Q: The target is ribose 5-phosphate isomerase B from the Bacteroidota/Chlorobiota group: MIIPIASDHAGYEAKETTKKILESMGFTPVDFGTHSPDSVDYPDFAIQVAAKVNNGEHNQGILICGSGQGMCMTANKYPNVRGALVYNPDVASITRQHNNANILCLPGRELTKEQLETILNSWFKTEFEGGRHERRVNKIQSLTEKKN

The starting antibody Fv, numbered sequentially along each chain, is: VH: DVQLQESGPSLVKPSQTLSLTCSVTGDVNRLAEKSWIRKFPGNRLEYMGYVYYDGDKEYNPSLKSRISITRDTSKNQYYLDLNSVTTEDTATYYCANDPLKYWGQGTLVTVSA VL: DIVLTQSPATLSVTPGNSVSLSCRASQSVKKYLHWYQQKSHESPRLLIKFAKKLESGIPSRFSGSGSGTDFTLSINSVETEDFGMYFCQQSGEDIKTFGGGTKLEIK

Modelled complex:
Amino acid sequence: MIIPIASDHAGYEAKETTKKILESMGFTPVDFGTHSPDSVDYPDFAIQVAAKVNNGEHNQGILICGSGQGMCMTANKYPNVRGALVYNPDVASITRQHNNANILCLPGRELTKEQLETILNSWFKTEFEGGRHERRVNKIQSLTEKKN
Amino acid sequence: DVQLQESGPSLVKPSQTLSLTCSVTGDVNRLAEKSWIRKFPGNRLEYMGYVYYDGDKEYNPSLKSRISITRDTSKNQYYLDLNSVTTEDTATYYCANDPLKYWGQGTLVTVSA
Amino acid sequence: DIVLTQSPATLSVTPGNSVSLSCRASQSVKKYLHWYQQKSHESPRLLIKFAKKLESGIPSRFSGSGSGTDFTLSINSVETEDFGMYFCQQSGEDIKTFGGGTKLEIK
Repeated sequence: MIIPIASDHAGYEAKETTKKILESMGFTPVDFGTHSPDSVDYPDFAIQVAAKVNNGEHNQGILICGSGQGMCMTANKYPNVRGALVYNPDVASITRQHNNANILCLPGRELTKEQLETILNSWFKTEFEGGRHERRVNKIQSLTEKKN
Repeated sequence: DVQLQESGPSLVKPSQTLSLTCSVTGDVNRLAEKSWIRKFPGNRLEYMGYVYYDGDKEYNPSLKSRISITRDTSKNQYYLDLNSVTTEDTATYYCANDPLKYWGQGTLVTVSA
Repeated sequence: DIVLTQSPATLSVTPGNSVSLSCRASQSVKKYLHWYQQKSHESPRLLIKFAKKLESGIPSRFSGSGSGTDFTLSINSVETEDFGMYFCQQSGEDIKTFGGGTKLEIK
């Protein structure tokens, strides 16, 4: 499975580590930048991944910044994106199970390699549960789509 | 390694309340579904209900208002209370987690005068 | 309530042969159907999630198929440790339900 991935400068090292973990799990990461630790604006990179998940080109994506907050906020402007800020494996499992989250947002300066490994394993082994969760997830879009 | 274990009485008189405890040990997702299931004589399984960490819960309508499922996160335990039992409540009771991935070993509860 | 009807109630098989167990739902549960094995004096063991996703640690001779209302659990080349009860379970609604079970026994 192809996984689009991006970061700002604060998430750059965690993004490089995450790509290696993904490859070891049998995934193919596609890196949309940033490509150095030089200062950049996180929305410029968030949209590279979020747009492709939103239009269905890719099923899931990963976005990394310092705290993960800005990436998550930017991604969630797209109606078909369900970005989740995840900093432990329990949240990774629950947001997949309950929220059908399709973009994993990571706090790149807050996580060790071991923590990244446990989060990624939990995220990718967990499936959406449907049922009442599908009804609730559908309300995200139906209740917000006419707010303009 | 996740382990669940049911505890409580094995014999309850009709009209009393059946109270069971599920004790959870190991690396379990604290946010996951906590549920009770029972198996009647004759191998029929019945999902009794669930509770989540945030208070989200539902009970099987067949149990009406007789059932309560509660939790104590500080003890890593959750509980089943079934009021006004009859002989038809005789079953093996299981606790389960995540949902229905991890199961306790089951405890037989007999309702008999 | 969504009723799950399993058939046959009992299935006798010689080890090495293949079998299929049926589960039919009273209304669509989409892919939200799961399969469990329960041996005597043991807890149920999850085999298949979401109609066809094999659980970690479950032998590849087990497989699931179907969607909507008709589901099948297949065991290719049954082994002696496979004998016991098999249940389907739906999670298409908040209150989950189980099928009545199929007993797999040695012929």

All structures and binding outcomes here are computed predictions and have not been measured.

Can you tell me whether heavy-chain D98W+P99Y improves or worsens binding?

A: It is predicted to worsen it. In CDR-H3, Asp98 hydrogen-bonds to the target's Gln97, and Pro99 rests against its Glu129. With both replaced by aromatics, no reliable bound structure emerges. Crowding is plausible, but neither change can be blamed individually.

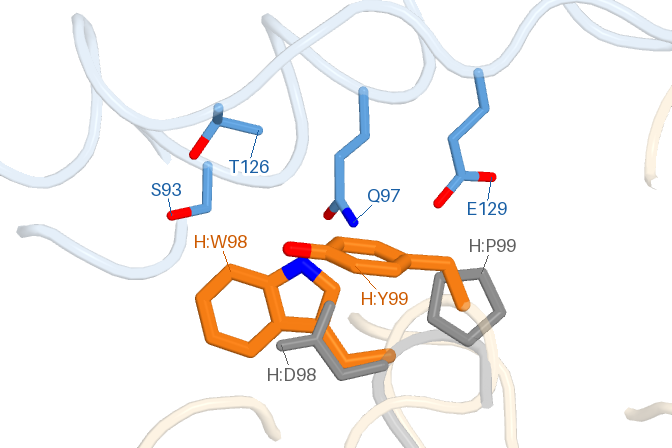
Heavy-chain D98W+P99Y near target Gln97 and Glu129, with old side chains gray, new ones orange and target residues blue. The close-ups each come from a single predicted structure, whose polar contacts are dashed; the text goes by what most predictions agree on, which may be fewer bonds.

Q: Which direction does binding move with light-chain Y32N?

A: Downward, by prediction. Tyr32 in CDR-L1 lies against the target's Glu129 and Gly130. With asparagine the binder cannot be placed with confidence, perhaps because a small polar side chain covers that loop poorly.

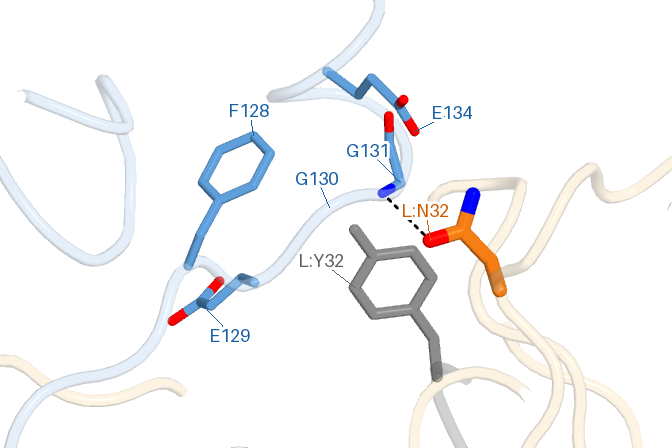
Light-chain Y32N beside target Glu129 and Gly130.

Q: Does heavy-chain V28Y reduce affinity?

A: Yes, predicted affinity falls. Val28 in CDR-H1 only grazes the target's Asp90, and tyrosine leaves the complex uncertain. So marginal a contact does not explain the loss.

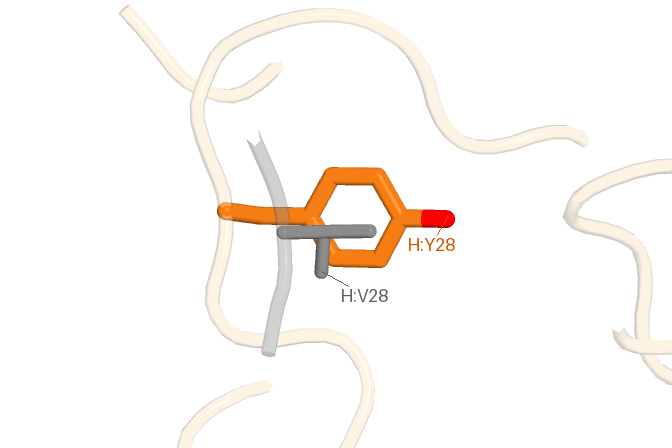
Heavy-chain V28Y, with no target residue close enough to draw.

Q: Following heavy-chain Y50F+P99H, how does the binder compare with the incumbent?

A: It is expected to bind better and becomes the incumbent. Phe50 in CDR-H2 still leans on the target's Arg132 but lacks tyrosine's hydrogen bond to it, and light-chain Asp94 loses its contact with that arginine. His99 meets target Glu129, as proline did. These contacts offer no clear reason for the gain.

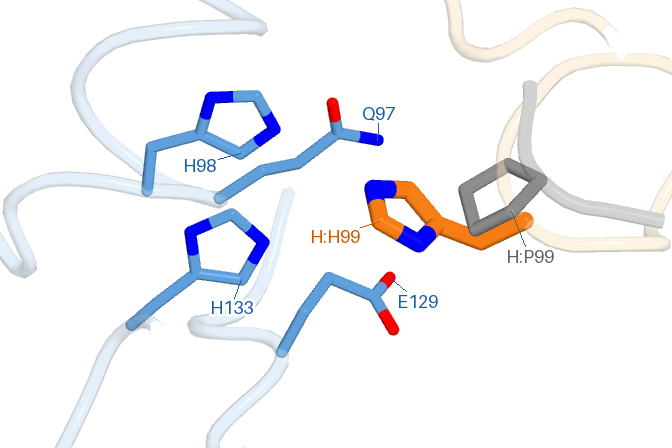
Heavy-chain P99H near target Gln97, His98 and Glu129.

Q: Does the binder bind better with heavy-chain Y52N?

A: Yes, better in the model, and the change is kept. Tyr52 in CDR-H2 presses on the target's His98 and hydrogen-bonds to it, whereas asparagine only brushes His98 and Arg132. Meanwhile, light-chain Asp94 regains contact with Arg132 and hydrogen-bonds to its backbone. The smaller residue may let neighboring loops settle more favorably.

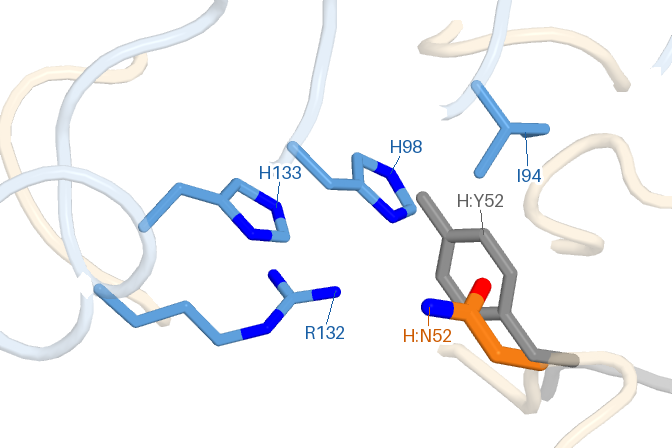
Heavy-chain Y52N near target His98 and Arg132.

Q: Does heavy-chain D56Y weaken binding?

A: Yes, predicted binding drops sharply. Asp56 in CDR-H2 forms salt bridges with the target's Arg132 and Arg136. Tyrosine has no charge to offer them, a likely reason that no dependable complex is found.

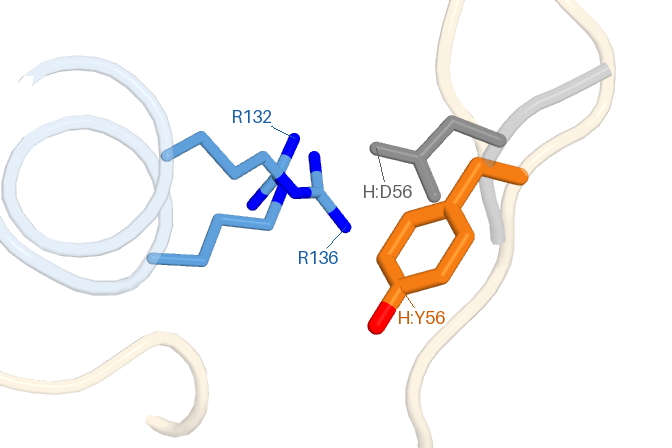
Heavy-chain D56Y beside target Arg132 and Arg136.

Q: Does heavy-chain F50Y improve or worsen binding?

A: It improves computed binding and carries forward. The restored hydroxyl hydrogen-bonds to the target's Arg132 while the ring stays against it, although light-chain Asp94 loses its bond to that residue's backbone. This suggests that His99 supplied the earlier paired gain, though position 52 has changed since.

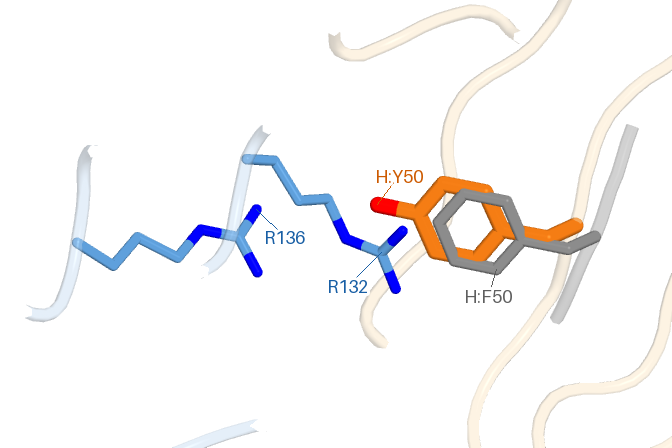
Heavy-chain F50Y near target Arg132 and Arg136.

Q: Which way does binding move with light-chain G92E?

A: Downward, in the prediction. Gly92 in CDR-L3 lightly touches the target's Gly131. Glutamate puts a negative charge near target Glu134, and repulsion probably outweighs a new contact between light-chain Lys53 and target Glu127.

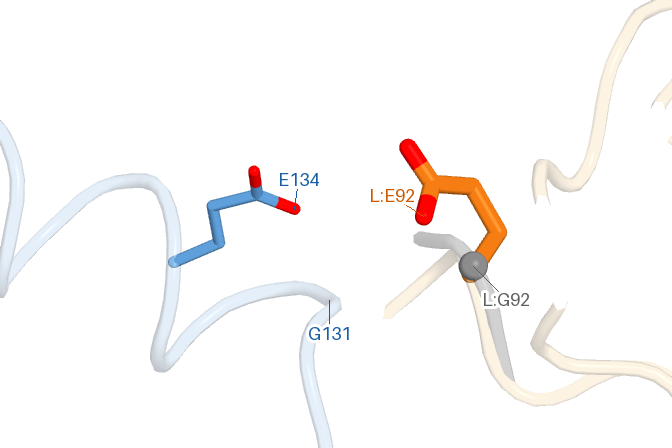
Light-chain G92E near target Gly131 and Glu134.

Q: Does heavy-chain R30K reduce affinity?

A: No, expected affinity stays about level, and the incumbent stands. Either positive side chain at this CDR-H1 position makes only glancing contact with the target's Asp90.

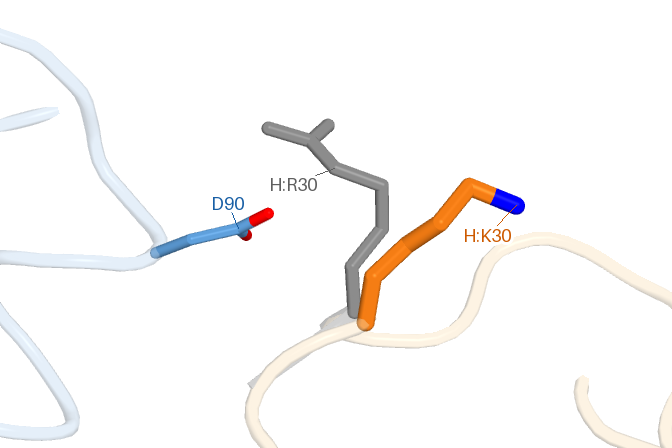
Heavy-chain R30K beside target Asp90.

Q: Following heavy-chain R30K + light-chain K96F, how does the binder compare?

A: It is predicted to bind better, and both changes are kept. Lys96 in CDR-L3 holds a positive charge near the target's Arg132; phenylalanine removes it without making a lasting target contact. Heavy-chain Lys30 now forms a backbone hydrogen bond to target Asp90, while heavy-chain His99 loses a hydrogen bond to target His98. Since R30K alone is neutral, relief of repulsion is the likelier cause, though K96F is never tried alone.

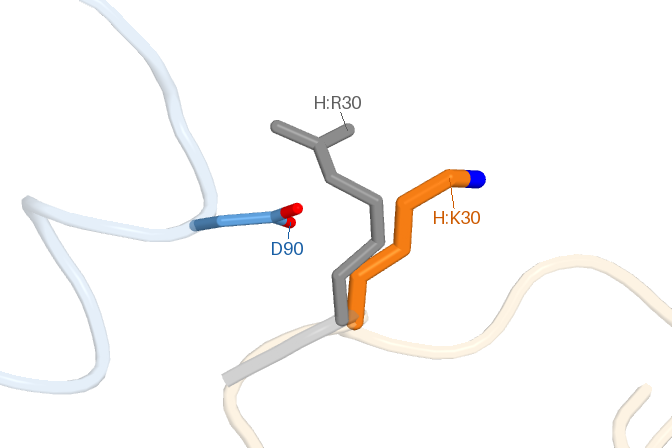
Heavy-chain R30K and target Asp90.

Q: Does it bind better with heavy-chain L31I + light-chain G92S?

A: No, far worse in the model. Leu31 in CDR-H1 nestles against the target's Asp90, Val91 and Ile94. Isoleucine trades Val91 for Ser93, and heavy-chain Asn29 and Lys30 lose their hydrogen bonds to Asp90. Ser92 only skims target Gly131 and Arg132, and a new hydrogen bond from light-chain Tyr32 to target Glu134 does not compensate. Isoleucine's branching near the backbone may shift CDR-H1, but the two changes are not separated.

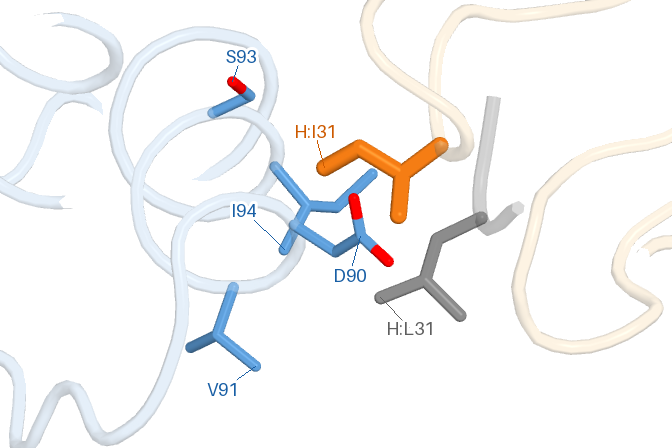
Heavy-chain L31I near target Asp90, Val91, Ser93 and Ile94.

Q: Does heavy-chain L31I+A32K weaken binding?

A: Yes, computed binding weakens. Ala32 scarcely reaches the target's Ile94, while lysine hydrogen-bonds to its Ser93. But Ile31 again misses target Val91, and both hydrogen bonds to Asp90 again disappear. The repeated pattern casts suspicion on isoleucine without isolating it.

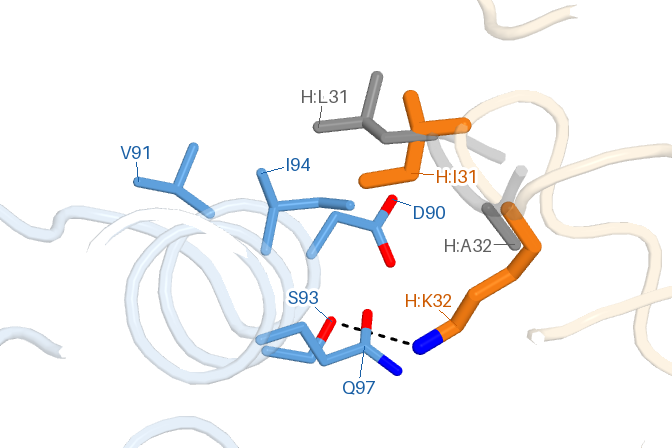
Heavy-chain L31I+A32K near target Val91, Ser93 and Ile94.

Q: Can you tell me whether heavy-chain N29K helps or hurts binding?

A: It is expected to hurt. Asn29 sits against the target's Asp90 and hydrogen-bonds to its backbone. Lysine finds no stable contact, despite the opposite charge nearby. Heavy-chain Lys30 also loses Asp90 and Leu31 loses target Val91, so the short amide appears to position the loop.

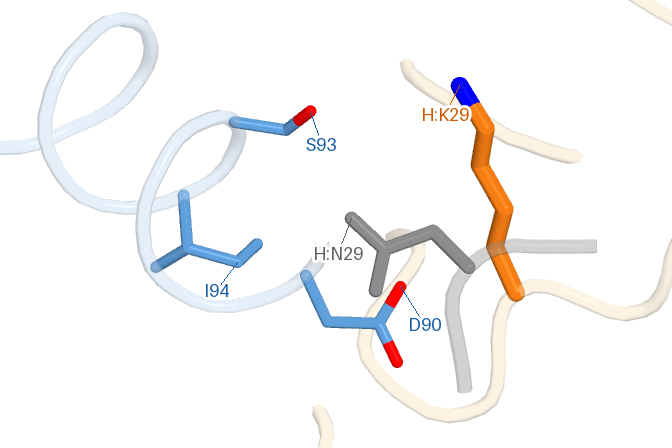
Heavy-chain N29K near target Asp90, Ser93 and Ile94.

Q: Which direction does binding move with heavy-chain D56Y + light-chain Y32I?

A: Steeply downward, by prediction. Tyr56 gives up both salt bridges and merely grazes the target's Arg136. Ile32 keeps target Gly130 but loses Glu129. Heavy-chain His99 regains its hydrogen bond to target His98, without rescuing the design. D56Y alone is already very costly on an earlier incumbent, so it may account for much of this.

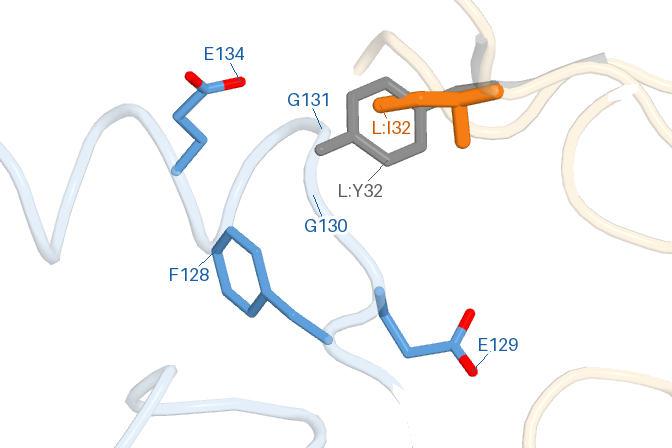
Light-chain Y32I near target Glu129 and Gly130.

Q: Does light-chain Y32L reduce affinity?

A: No, modelled affinity is about the same, and the incumbent keeps tyrosine. Leucine loses the target's Glu129 but still covers Gly130. Given the earlier asparagine result, nonpolar bulk seems to matter more here than the ring itself.

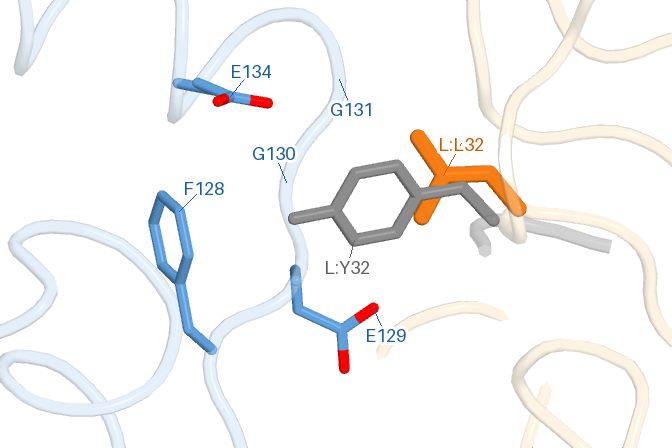
Light-chain Y32L beside target Glu129 and Gly130.

Q: Following heavy-chain N29I, how does the binder compare with the incumbent?

A: It is predicted to bind worse. Isoleucine contacts the target's Ser93 instead of Asp90, and its side chain cannot hydrogen-bond. As with lysine here, heavy-chain Lys30 and Leu31 lose their holds on target Asp90 and Val91, again suggesting that Asn29 seats the loop.

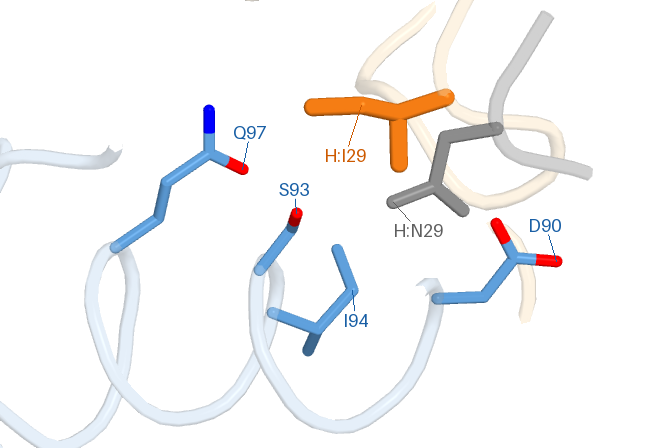
Heavy-chain N29I near target Asp90 and Ser93.

Q: Does the binder bind better with heavy-chain Y50D+D56W?

A: No, about the same by computation, so the step is not kept. Asp50 replaces tyrosine's contacts with a salt bridge to the target's Arg132, while Trp56 lies against Arg136 in place of aspartate's salt bridges. Heavy-chain Glu58 gains contact with Arg132, and His99 meets target Gln97 and hydrogen-bonds to His98. Relocating the negative charge may be why an aromatic is tolerated at 56 here.

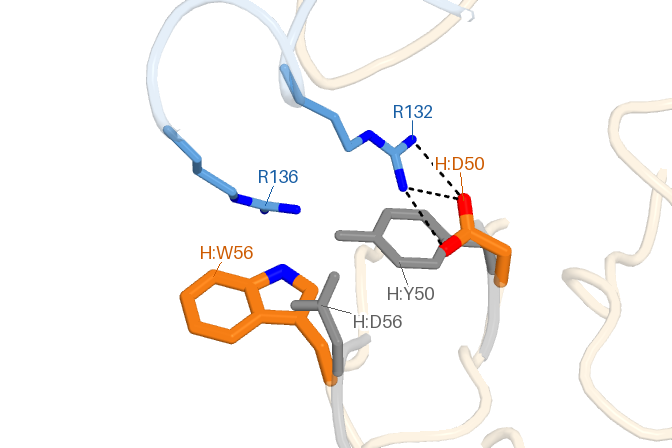
Heavy-chain Y50D+D56W beside target Arg132 and Arg136.

Q: Which design is best overall?

A: The incumbent, carrying heavy-chain R30K+Y52N+P99H and light-chain K96F. It is predicted to bind far better than the start, with a confidently modelled interface.

Its sequence is: VH: DVQLQESGPSLVKPSQTLSLTCSVTGDVNKLAEKSWIRKFPGNRLEYMGYVNYDGDKEYNPSLKSRISITRDTSKNQYYLDLNSVTTEDTATYYCANDHLKYWGQGTLVTVSA VL: DIVLTQSPATLSVTPGNSVSLSCRASQSVKKYLHWYQQKSHESPRLLIKFAKKLESGIPSRFSGSGSGTDFTLSINSVETEDFGMYFCQQSGEDIFTFGGGTKLEIK

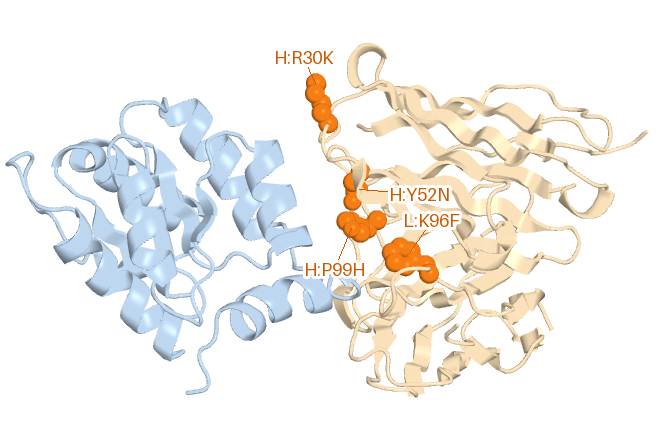
The final complex, with the target pale blue, the binder pale orange and side chains that differ from the start as orange spheres.

Q: What does this target want from a binder?

A: The predictions favor acidic partners for its arginines. Heavy-chain Asp56 pairs with target Arg132 and Arg136, heavy-chain Glu33 with Arg132, and light-chain Asp94 with Arg135. Heavy-chain Tyr50 adds a ring and a hydrogen bond against Arg132.

The target's acidic stretch is met by lysines: light-chain Lys53, Lys49 and Lys30 pair with Glu127, Glu129 and Glu134, respectively. Tyrosine or leucine at light-chain 32 covers target Gly130.

At the target helix bearing Asp90, Val91 and Ile94, the models favor heavy-chain Asn29 for hydrogen bonding and Leu31 for nonpolar contact. Near target Gln97 and His98, the best design uses heavy-chain Asp98, His99 and the small Asn52.

The predictions argue against like charges near target Arg132 or Glu134, removing the acid at heavy-chain 56 without supplying one nearby, and disturbing the hold of CDR-H1 on Asp90. They also disfavor asparagine at light-chain 32, tyrosine at heavy-chain 28, and tryptophan with tyrosine at heavy-chain 98 and 99.